# Substitutions in a minibinder against a Bacteroidales protein

The target was a carbohydrate-binding domain-containing protein from Bacteroidales.

Target sequence: MPDDWRSRIQQSLRSRCGHAPESLMQPEKKLQVPLLREAAEVETFGQPFSVDCVNWPADFPFAPSCAGHIGHTSDALVVNFRVSGPDLRAVNLSDDGRSWEDSACECFVQVPGSNEYYNFEVNPAGFLVAAHGPDVHHRTSIGPEAFARIRRICRVEGIGPITKPIEFRGGCWKWSVTLVIPWDIIGLNAAPGVLYGNFYKCGDKTAHPHFLSWAPIASPAPSFHLPEFFGELDFI

Starting binder sequence: MKVNIEVKKRKVGDALVVEAEVEGPYYFMKMRGEYPLKDKEKMRVIEELAEVLEEIANAEDEEEFEELLEELEKLVAKLL

Computed backbone of the complex, before any changes:
Amino acid sequence: MPDDWRSRIQQSLRSRCGHAPESLMQPEKKLQVPLLREAAEVETFGQPFSVDCVNWPADFPFAPSCAGHIGHTSDALVVNFRVSGPDLRAVNLSDDGRSWEDSACECFVQVPGSNEYYNFEVNPAGFLVAAHGPDVHHRTSIGPEAFARIRRICRVEGIGPITKPIEFRGGCWKWSVTLVIPWDIIGLNAAPGVLYGNFYKCGDKTAHPHFLSWAPIASPAPSFHLPEFFGELDFI
Amino acid sequence: MKVNIEVKKRKVGDALVVEAEVEGPYYFMKMRGEYPLKDKEKMRVIEELAEVLEEIANAEDEEEFEELLEELEKLVAKLL
Repeated sequence: MPDDWRSRIQQSLRSRCGHAPESLMQPEKKLQVPLLREAAEVETFGQPFSVDCVNWPADFPFAPSCAGHIGHTSDALVVNFRVSGPDLRAVNLSDDGRSWEDSACECFVQVPGSNEYYNFEVNPAGFLVAAHGPDVHHRTSIGPEAFARIRRICRVEGIGPITKPIEFRGGCWKWSVTLVIPWDIIGLNAAPGVLYGNFYKCGDKTAHPHFLSWAPIASPAPSFHLPEFFGELDFI
Repeated sequence: MKVNIEVKKRKVGDALVVEAEVEGPYYFMKMRGEYPLKDKEKMRVIEELAEVLEEIANAEDEEEFEELLEELEKLVAKLL
């Protein structure tokens, strides 16, 4: 890897955390997604990742700390996010609301060969927006039965569960969420060999609107619904 | 130090609607909730919240302000 042009391009993208100049032909971000005995092991034995690419720095330079771990069980994809930053907003308190307006973390996945991808977007209270479709304009919600089957383990340090609208600005707010997503919700019978995907951190109505990604995005304006920039998730 | 406090409490049927906001130079909190009037524990916490908010409005230095913010956050956590 370090001895070829892909390695040099990948290092340039990571060091800039911005727009990729000329390397849009292949996914350069990859993760090895380990098998876990249970979802609770994800923070200990999952594959770490960072959501730290600032792709639109002229208008959106703000970058709260966002990292996570990913793994799988025989039954489910398991994704954990850990966030630290000065803002905490959780005012969208229903599934299929507008969680992206809050302090939000997102996981997008696409089965190889499919023209559709799934998005899962969660706020600090554990409320989820999730849909599938070929692009941002043609999305179908996964529906209430599917929402009920996705476990969300949320922790906000010093606050506990959030059941009422709340917004804090300033200070140091640390929160985490783990999503446990059964394979059949993304149209699979078992763990695949590969998924394409990306991870995002956003907060459209927070005090500091921001758009961060794990794999870099090269587009003129903020957009996460761009499967051509997905990285590769190899299930092992 | 300049700190702006807003607390609104309104009875709506058998419930109390509470909106509280704190705005200082380095701190902001805004919450809204609806609590049954029969829930005596929540009513007690709301009374304590109002008292702490008044103390924050009258805080004389940064150390006192930060201590009162800690109390505020504990009370708010009980209402969330």

All structures and effects on binding described here came from computation, not from measurement.

## The binder's third strand, second helix and adjoining loops

The first variant combined M29H/R32K/A77G, changing two residues in the binder's third strand and one in its second helix. The starting design could not be placed reliably on the target, so the old residues had no assignable contacts. Predicted binding was diminished, and the starting design remained the parent sequence. The variant's placement was also uncertain, leaving no contacts to explain the loss.

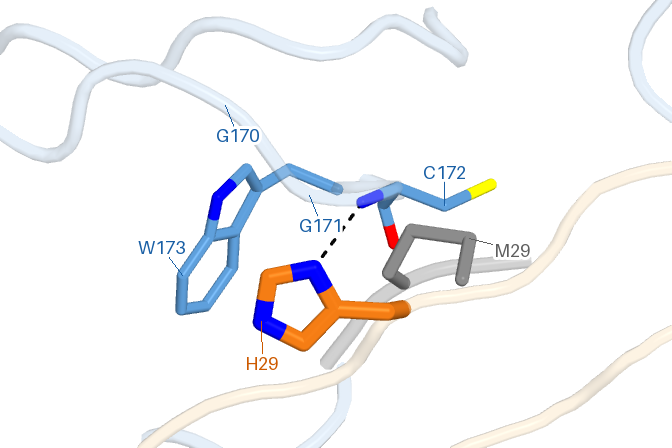
M29H near target Gly170 to Trp173, with the old binder laid onto the new pose, the old side chain gray, the new one orange and target residues blue. These views use one predicted model apiece and draw its polar contacts as dashes; the text counts only contacts that most of the models share.

M29R/M31G/R32K altered three third-strand residues whose partners were likewise unknown. The model indicated a weaker interface, again without a dependable pose. Glycine tends to destabilize strands, but its effect could not be separated from the others.

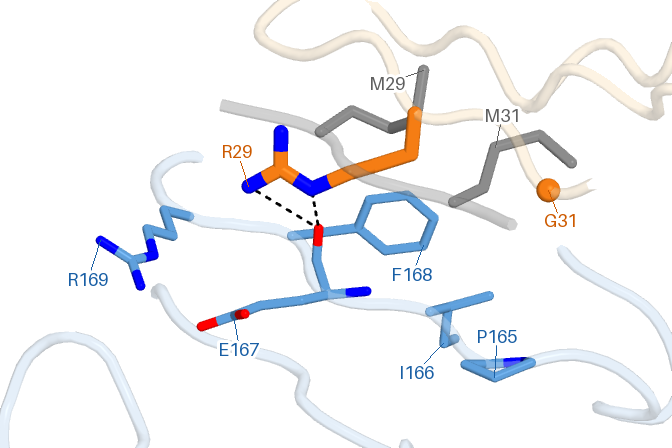
M29R and M31G beside target Pro165 to Arg169.

Y27R exchanged a loop tyrosine, with no established target contact, for a flexible, positively charged side chain. Predicted affinity decreased relative to the parent sequence. The binding mode stayed unresolved, and so did the reason.

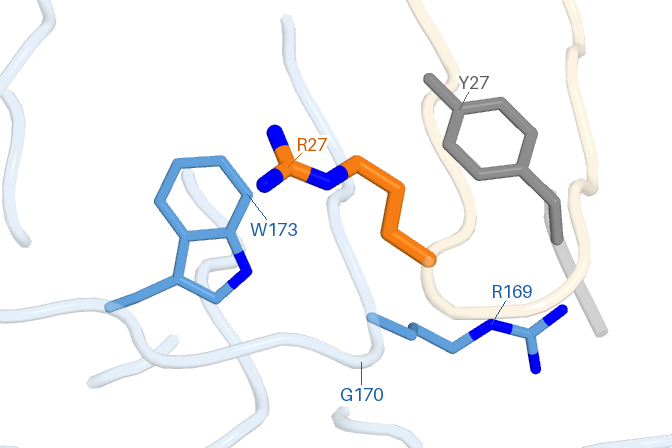
Y27R near target Arg169, Gly170 and Trp173, with the old binder laid onto the new pose.

Y27V/Y35R/A77R changed the loop, third strand and second helix together, at positions with no known partners. In the calculations, the combination seemed to hurt binding. It removed two aromatic rings and added two positive charges, but no trustworthy pose showed which change mattered.

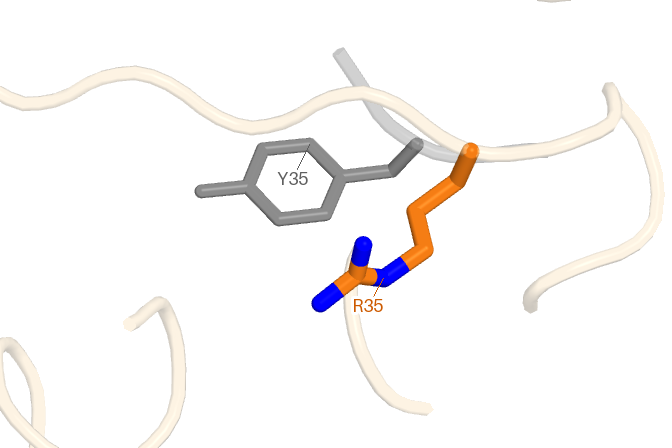
Y35R, with the old binder laid onto the new pose and no target residue near enough to draw.

F28L/E73M/A77L put nonaromatic hydrophobic side chains at one strand position and two helix positions, whose original contacts were undefined. Computed affinity went down, and the parent sequence stayed unchanged. The extra hydrophobic surface on the helix had not been enough, in this combination, to define a binding mode.

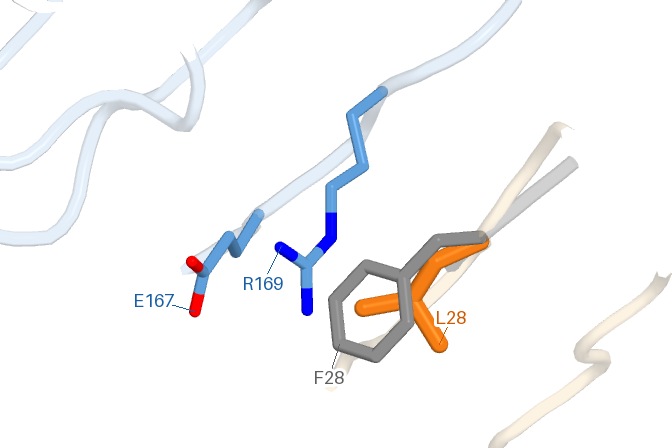
F28L beside target Glu167 and Arg169.

Y26K/Y27R/L80Q replaced two loop tyrosines and the C-terminal leucine, none with assignable contacts, by polar residues. Predicted binding was greatly enhanced, and this variant became the parent sequence.

A credible pose now emerged. Binder Gln80 lay against target Ile162 and Lys164. Its backbone hydrogen-bonded to target Thr163, and its side chain to the backbone of target Thr163 and Lys164. Binder Arg27 rested on target Gly170, while binder Lys26 only grazed target Arg169 and Gly170. Glutamine's amide may have anchored the terminus as leucine could not, although no variant isolated it. Y27R had been unfavorable alone, so any benefit from it appeared to depend on its companions.

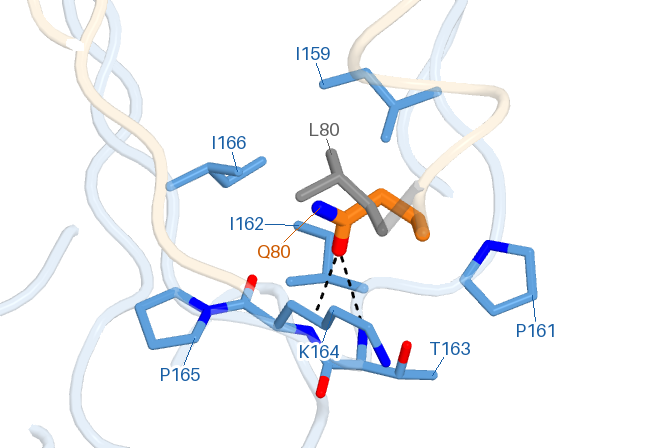
L80Q with target Ile159 and Pro161 to Ile166.

## Around target Lys164 and the neighboring strand

E34I replaced a third-strand glutamate that only brushed target Lys164. According to the model, the interface was much weaker, and the variant was set aside. The binder could no longer be placed reliably. So slight a contact hardly explained the loss, but the position may have been poorly suited to a branched, hydrophobic side chain.

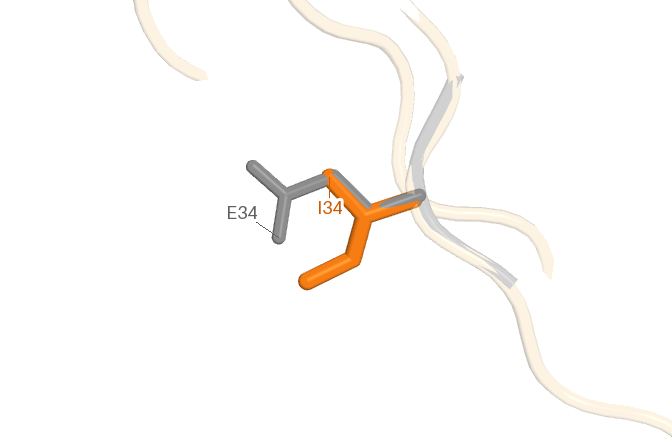
E34I laid onto the parent's pose, with no target residue near enough to draw.

G33N added a side chain at the adjacent strand position, where glycine had made marginal contact with target Lys164. Predicted affinity fell far below that of the parent sequence, and the pose became uncertain. Asparagine may have crowded its surroundings or disfavored a backbone shape available to glycine.

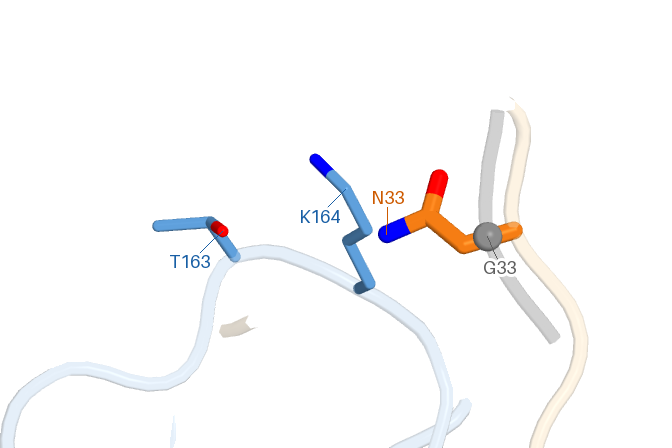
G33N laid onto the parent's pose, near target Thr163 and Lys164.

F28Y/M31F/A77S involved both strand and helix. Binder Phe28 had lain against target Glu167 and Arg169, sharing a backbone hydrogen bond with the latter. Binder Met31 had skimmed target Pro165 and Ile166, and binder Ala77 had rested on target Ile159. The combination seemed to hurt predicted binding and was not kept.

Binder Tyr28 preserved the old contacts, and binder Phe31 met target Lys164. Binder Ser77 stayed against target Ile159 and hydrogen-bonded to its backbone, while the backbone of binder Glu34 gained a bond to target Lys164. Burying polar groups costs them their bonds to water, which the new interactions perhaps failed to repay.

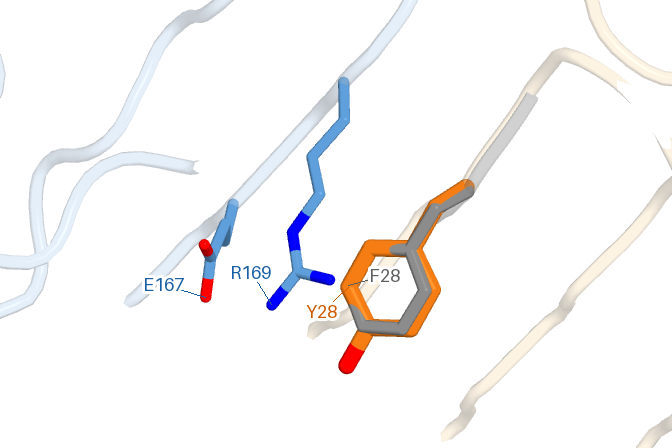
F28Y beside target Glu167 and Arg169.

F28L/M29S/E34S shortened three strand side chains. Binder Phe28 had contacted target Glu167 and Arg169, binder Met29 had leaned on target Phe168, and binder Glu34 had just reached target Lys164. Computed affinity went sharply down, and no reliable pose remained. Lost nonpolar packing was a plausible cause, though the change at position 34 could also have contributed.

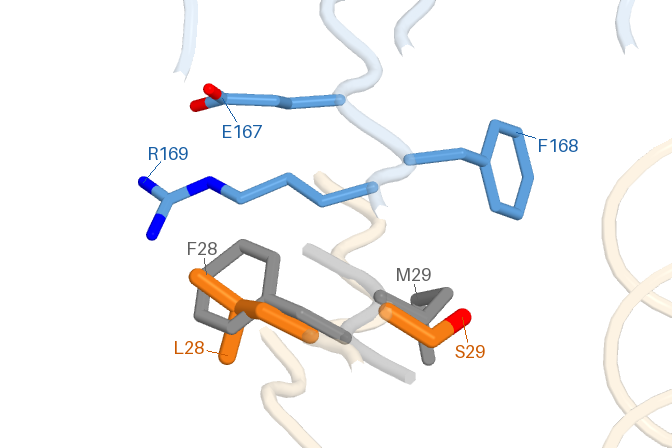
F28L and M29S laid onto the parent's pose, beside target Glu167, Phe168 and Arg169.

## Helix packing and strand pairing around target Phe168

K26R/E73D/L79K changed one loop residue and two in the second helix. Binder Glu73 had sat against target Phe168 and Trp173. Binder Lys26 had lightly touched target Arg169 and Gly170, as binder Leu79 had target Lys164. Predicted binding was greatly diminished.

The binder adopted a different pose, in which its Asp73 formed a salt bridge with target Arg169, its Arg26 grazed target Pro165 and its Lys79 had no consistent partner. Shortening the side chain at 73 and adding a charge at 79 may have undermined the original helix packing.

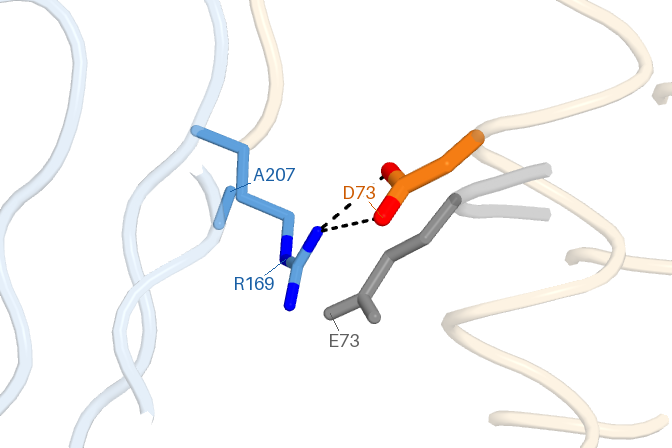
E73D with target Arg169 and Ala207, the old binder laid onto the new pose.

F28Y/K30R/Y35F made three conservative strand substitutions. Binder Phe28 and Lys30 had paired backbone to backbone with target Arg169 and Glu167, respectively, and binder Tyr35 had lain against target Lys164. The model gave a much weaker interface and no dependable placement. Backbone pairing needs no particular side chain in principle, so the old contacts did not readily explain a loss this large.

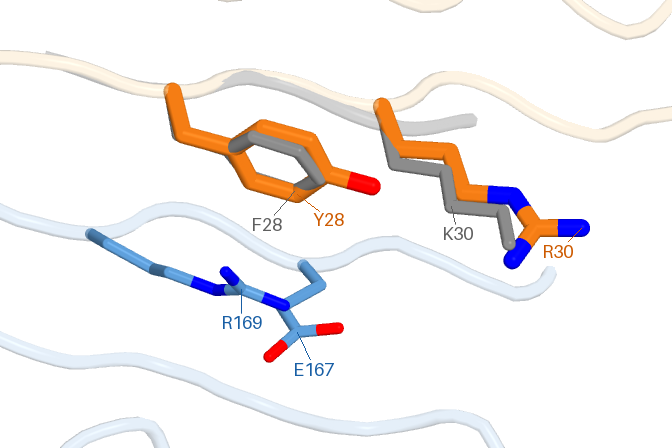
F28Y and K30R laid onto the parent's pose, beside target Glu167 and Arg169.

L79S put a small polar residue near the end of the second helix, where leucine had only a glancing contact with target Lys164. Predicted affinity decreased steeply relative to the parent sequence, and the binding mode became unclear. Leucine favors helices more than serine does and may have supported the fold that positioned binder Gln80.

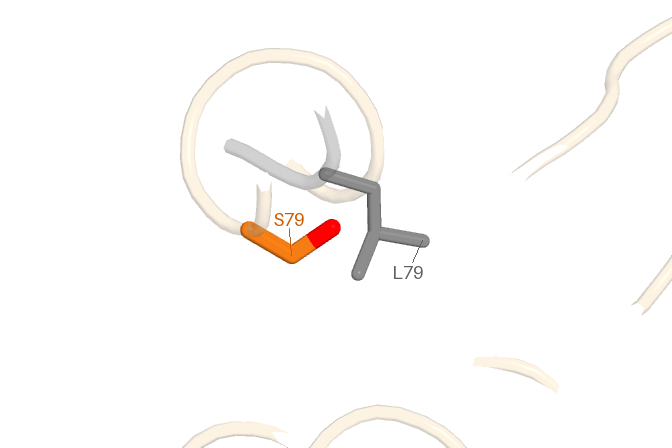
L79S laid onto the parent's pose, with no target residue near enough to draw.

E73V replaced the helix glutamate that lay against target Phe168 and Trp173. It seemed to help binding in the model and was carried into the parent sequence. Binder Val73 kept contact with target Trp173, though not Phe168, and binder Met29 now also reached that tryptophan. A nonpolar side chain probably suited this aromatic patch better than a carboxylate. The earlier E73M was no clean test of that idea, having come with two other substitutions in a design without a settled pose.

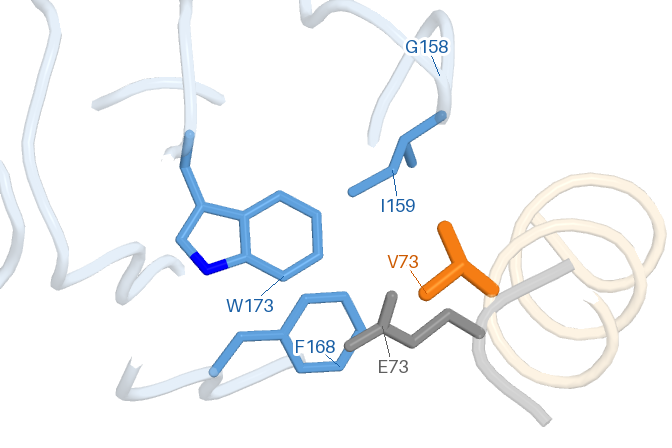
E73V with target Gly158, Ile159, Phe168 and Trp173.

F28Y, now on its own, added a hydroxyl to the ring that lay against target Glu167 and Arg169. Computed affinity went down, so phenylalanine stayed. Tyrosine kept both contacts and the backbone bond to target Arg169, leaving no visible cause. The hydroxyl may have been partly shielded from water without gaining a partner, which was also consistent with both earlier combinations containing it.

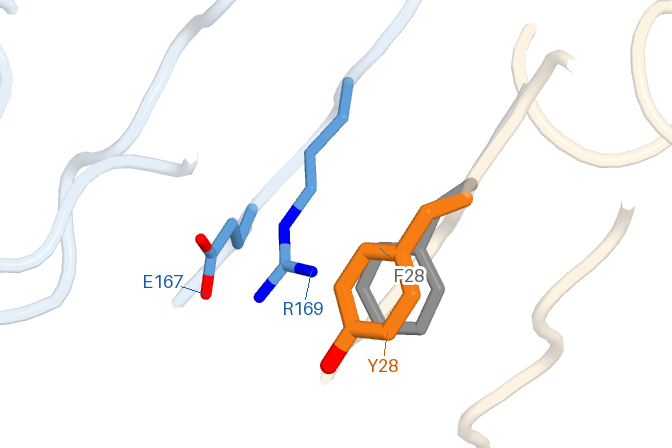
F28Y next to target Glu167 and Arg169.

E34D shortened the strand glutamate at the fringe of target Lys164 while keeping its charge. Predicted binding was diminished. Binder Asp34 did gain a salt bridge and a backbone hydrogen bond to target Lys164, but binder Met29 lost contact with target Trp173. Salt bridges exposed to water often contribute little, and aspartate's poor fit in strands may have outweighed this one.

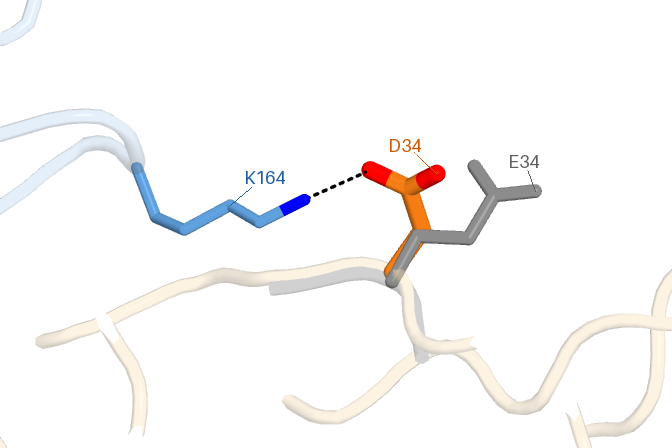
E34D beside target Lys164.

L69F enlarged a second-helix residue that had no persistent contact with the target. The model indicated a stronger interface, and the substitution joined the parent sequence. Binder Phe69 reached target Phe168, as did binder Val73, and binder Gln80 regained contact with target Ile162. Meanwhile, contacts between binder Arg27 and target Gly171, and between binder Met29 and target Trp173, were lost. The larger ring probably filled out a hydrophobic cluster around target Phe168, more than offsetting those losses.

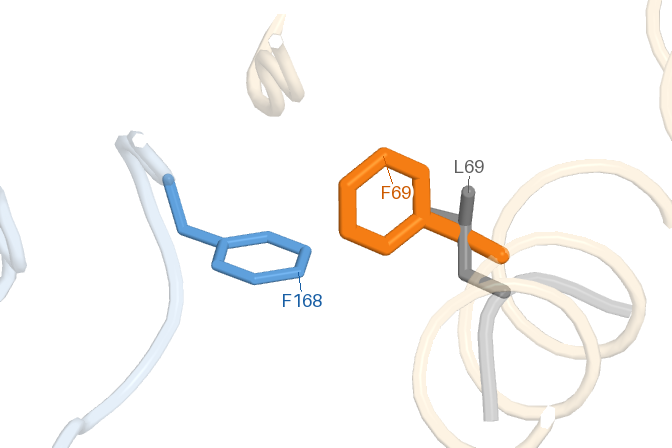
L69F beside target Phe168.

E34R reversed the charge of the strand residue that brushed target Lys164. Predicted affinity roughly matched that of the parent sequence, and glutamate was retained. Arginine made the same faint contact. Taken with the losses for isoleucine, aspartate and the serine-containing combination, this suggested that a long, flexible, polar side chain mattered more here than the sign of its charge.

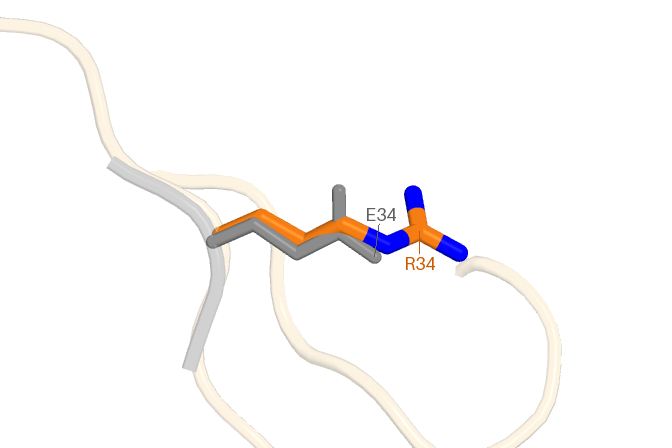
E34R, with no target residue near enough to draw.

## The interface as a whole

The best design carried Y26K/Y27R/L69F/E73V/L80Q. It had a well-defined modelled interface and was predicted to bind far better than the starting design.

Final binder sequence: MKVNIEVKKRKVGDALVVEAEVEGPKRFMKMRGEYPLKDKEKMRVIEELAEVLEEIANAEDEEEFEELFEELVKLVAKLQ

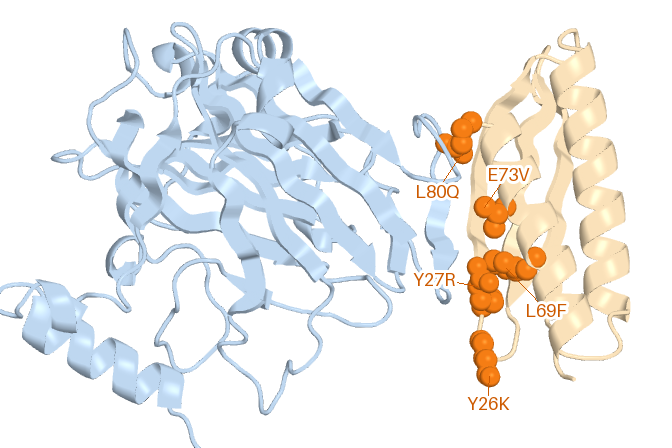
The whole final complex, with the target pale blue, the binder pale orange and side chains that differ from the start as orange spheres.

The predictions favored a binder that paired a strand with the target's backbone: binder Phe28, Lys30 and Arg32 bonded to target Arg169, Glu167 and Pro165, respectively. Beside that pairing, they favored nonpolar side chains around target Phe168, supplied by binder Met29, Phe69, Val73 and Val76. Single substitutions supported an aromatic ring at 69 and a compact hydrophobic residue at 73, which also met target Trp173.

Around this core, the binder's small Ala77 rested on target Ile159, its Tyr35 lay against target Lys164, and its Arg27 and Gln80 offered hydrogen bonds to the target's loop backbone at Gly170 and at Thr163 and Lys164. The predictions also favored keeping binder Gly33, Leu79 and a long polar residue at 34, despite their slight contacts. They disfavored tyrosine at 28, isoleucine or aspartate at 34, and an acidic residue at 73 against the target's aromatic patch. An added hydrogen bond or salt bridge was not by itself a sign of better predicted binding.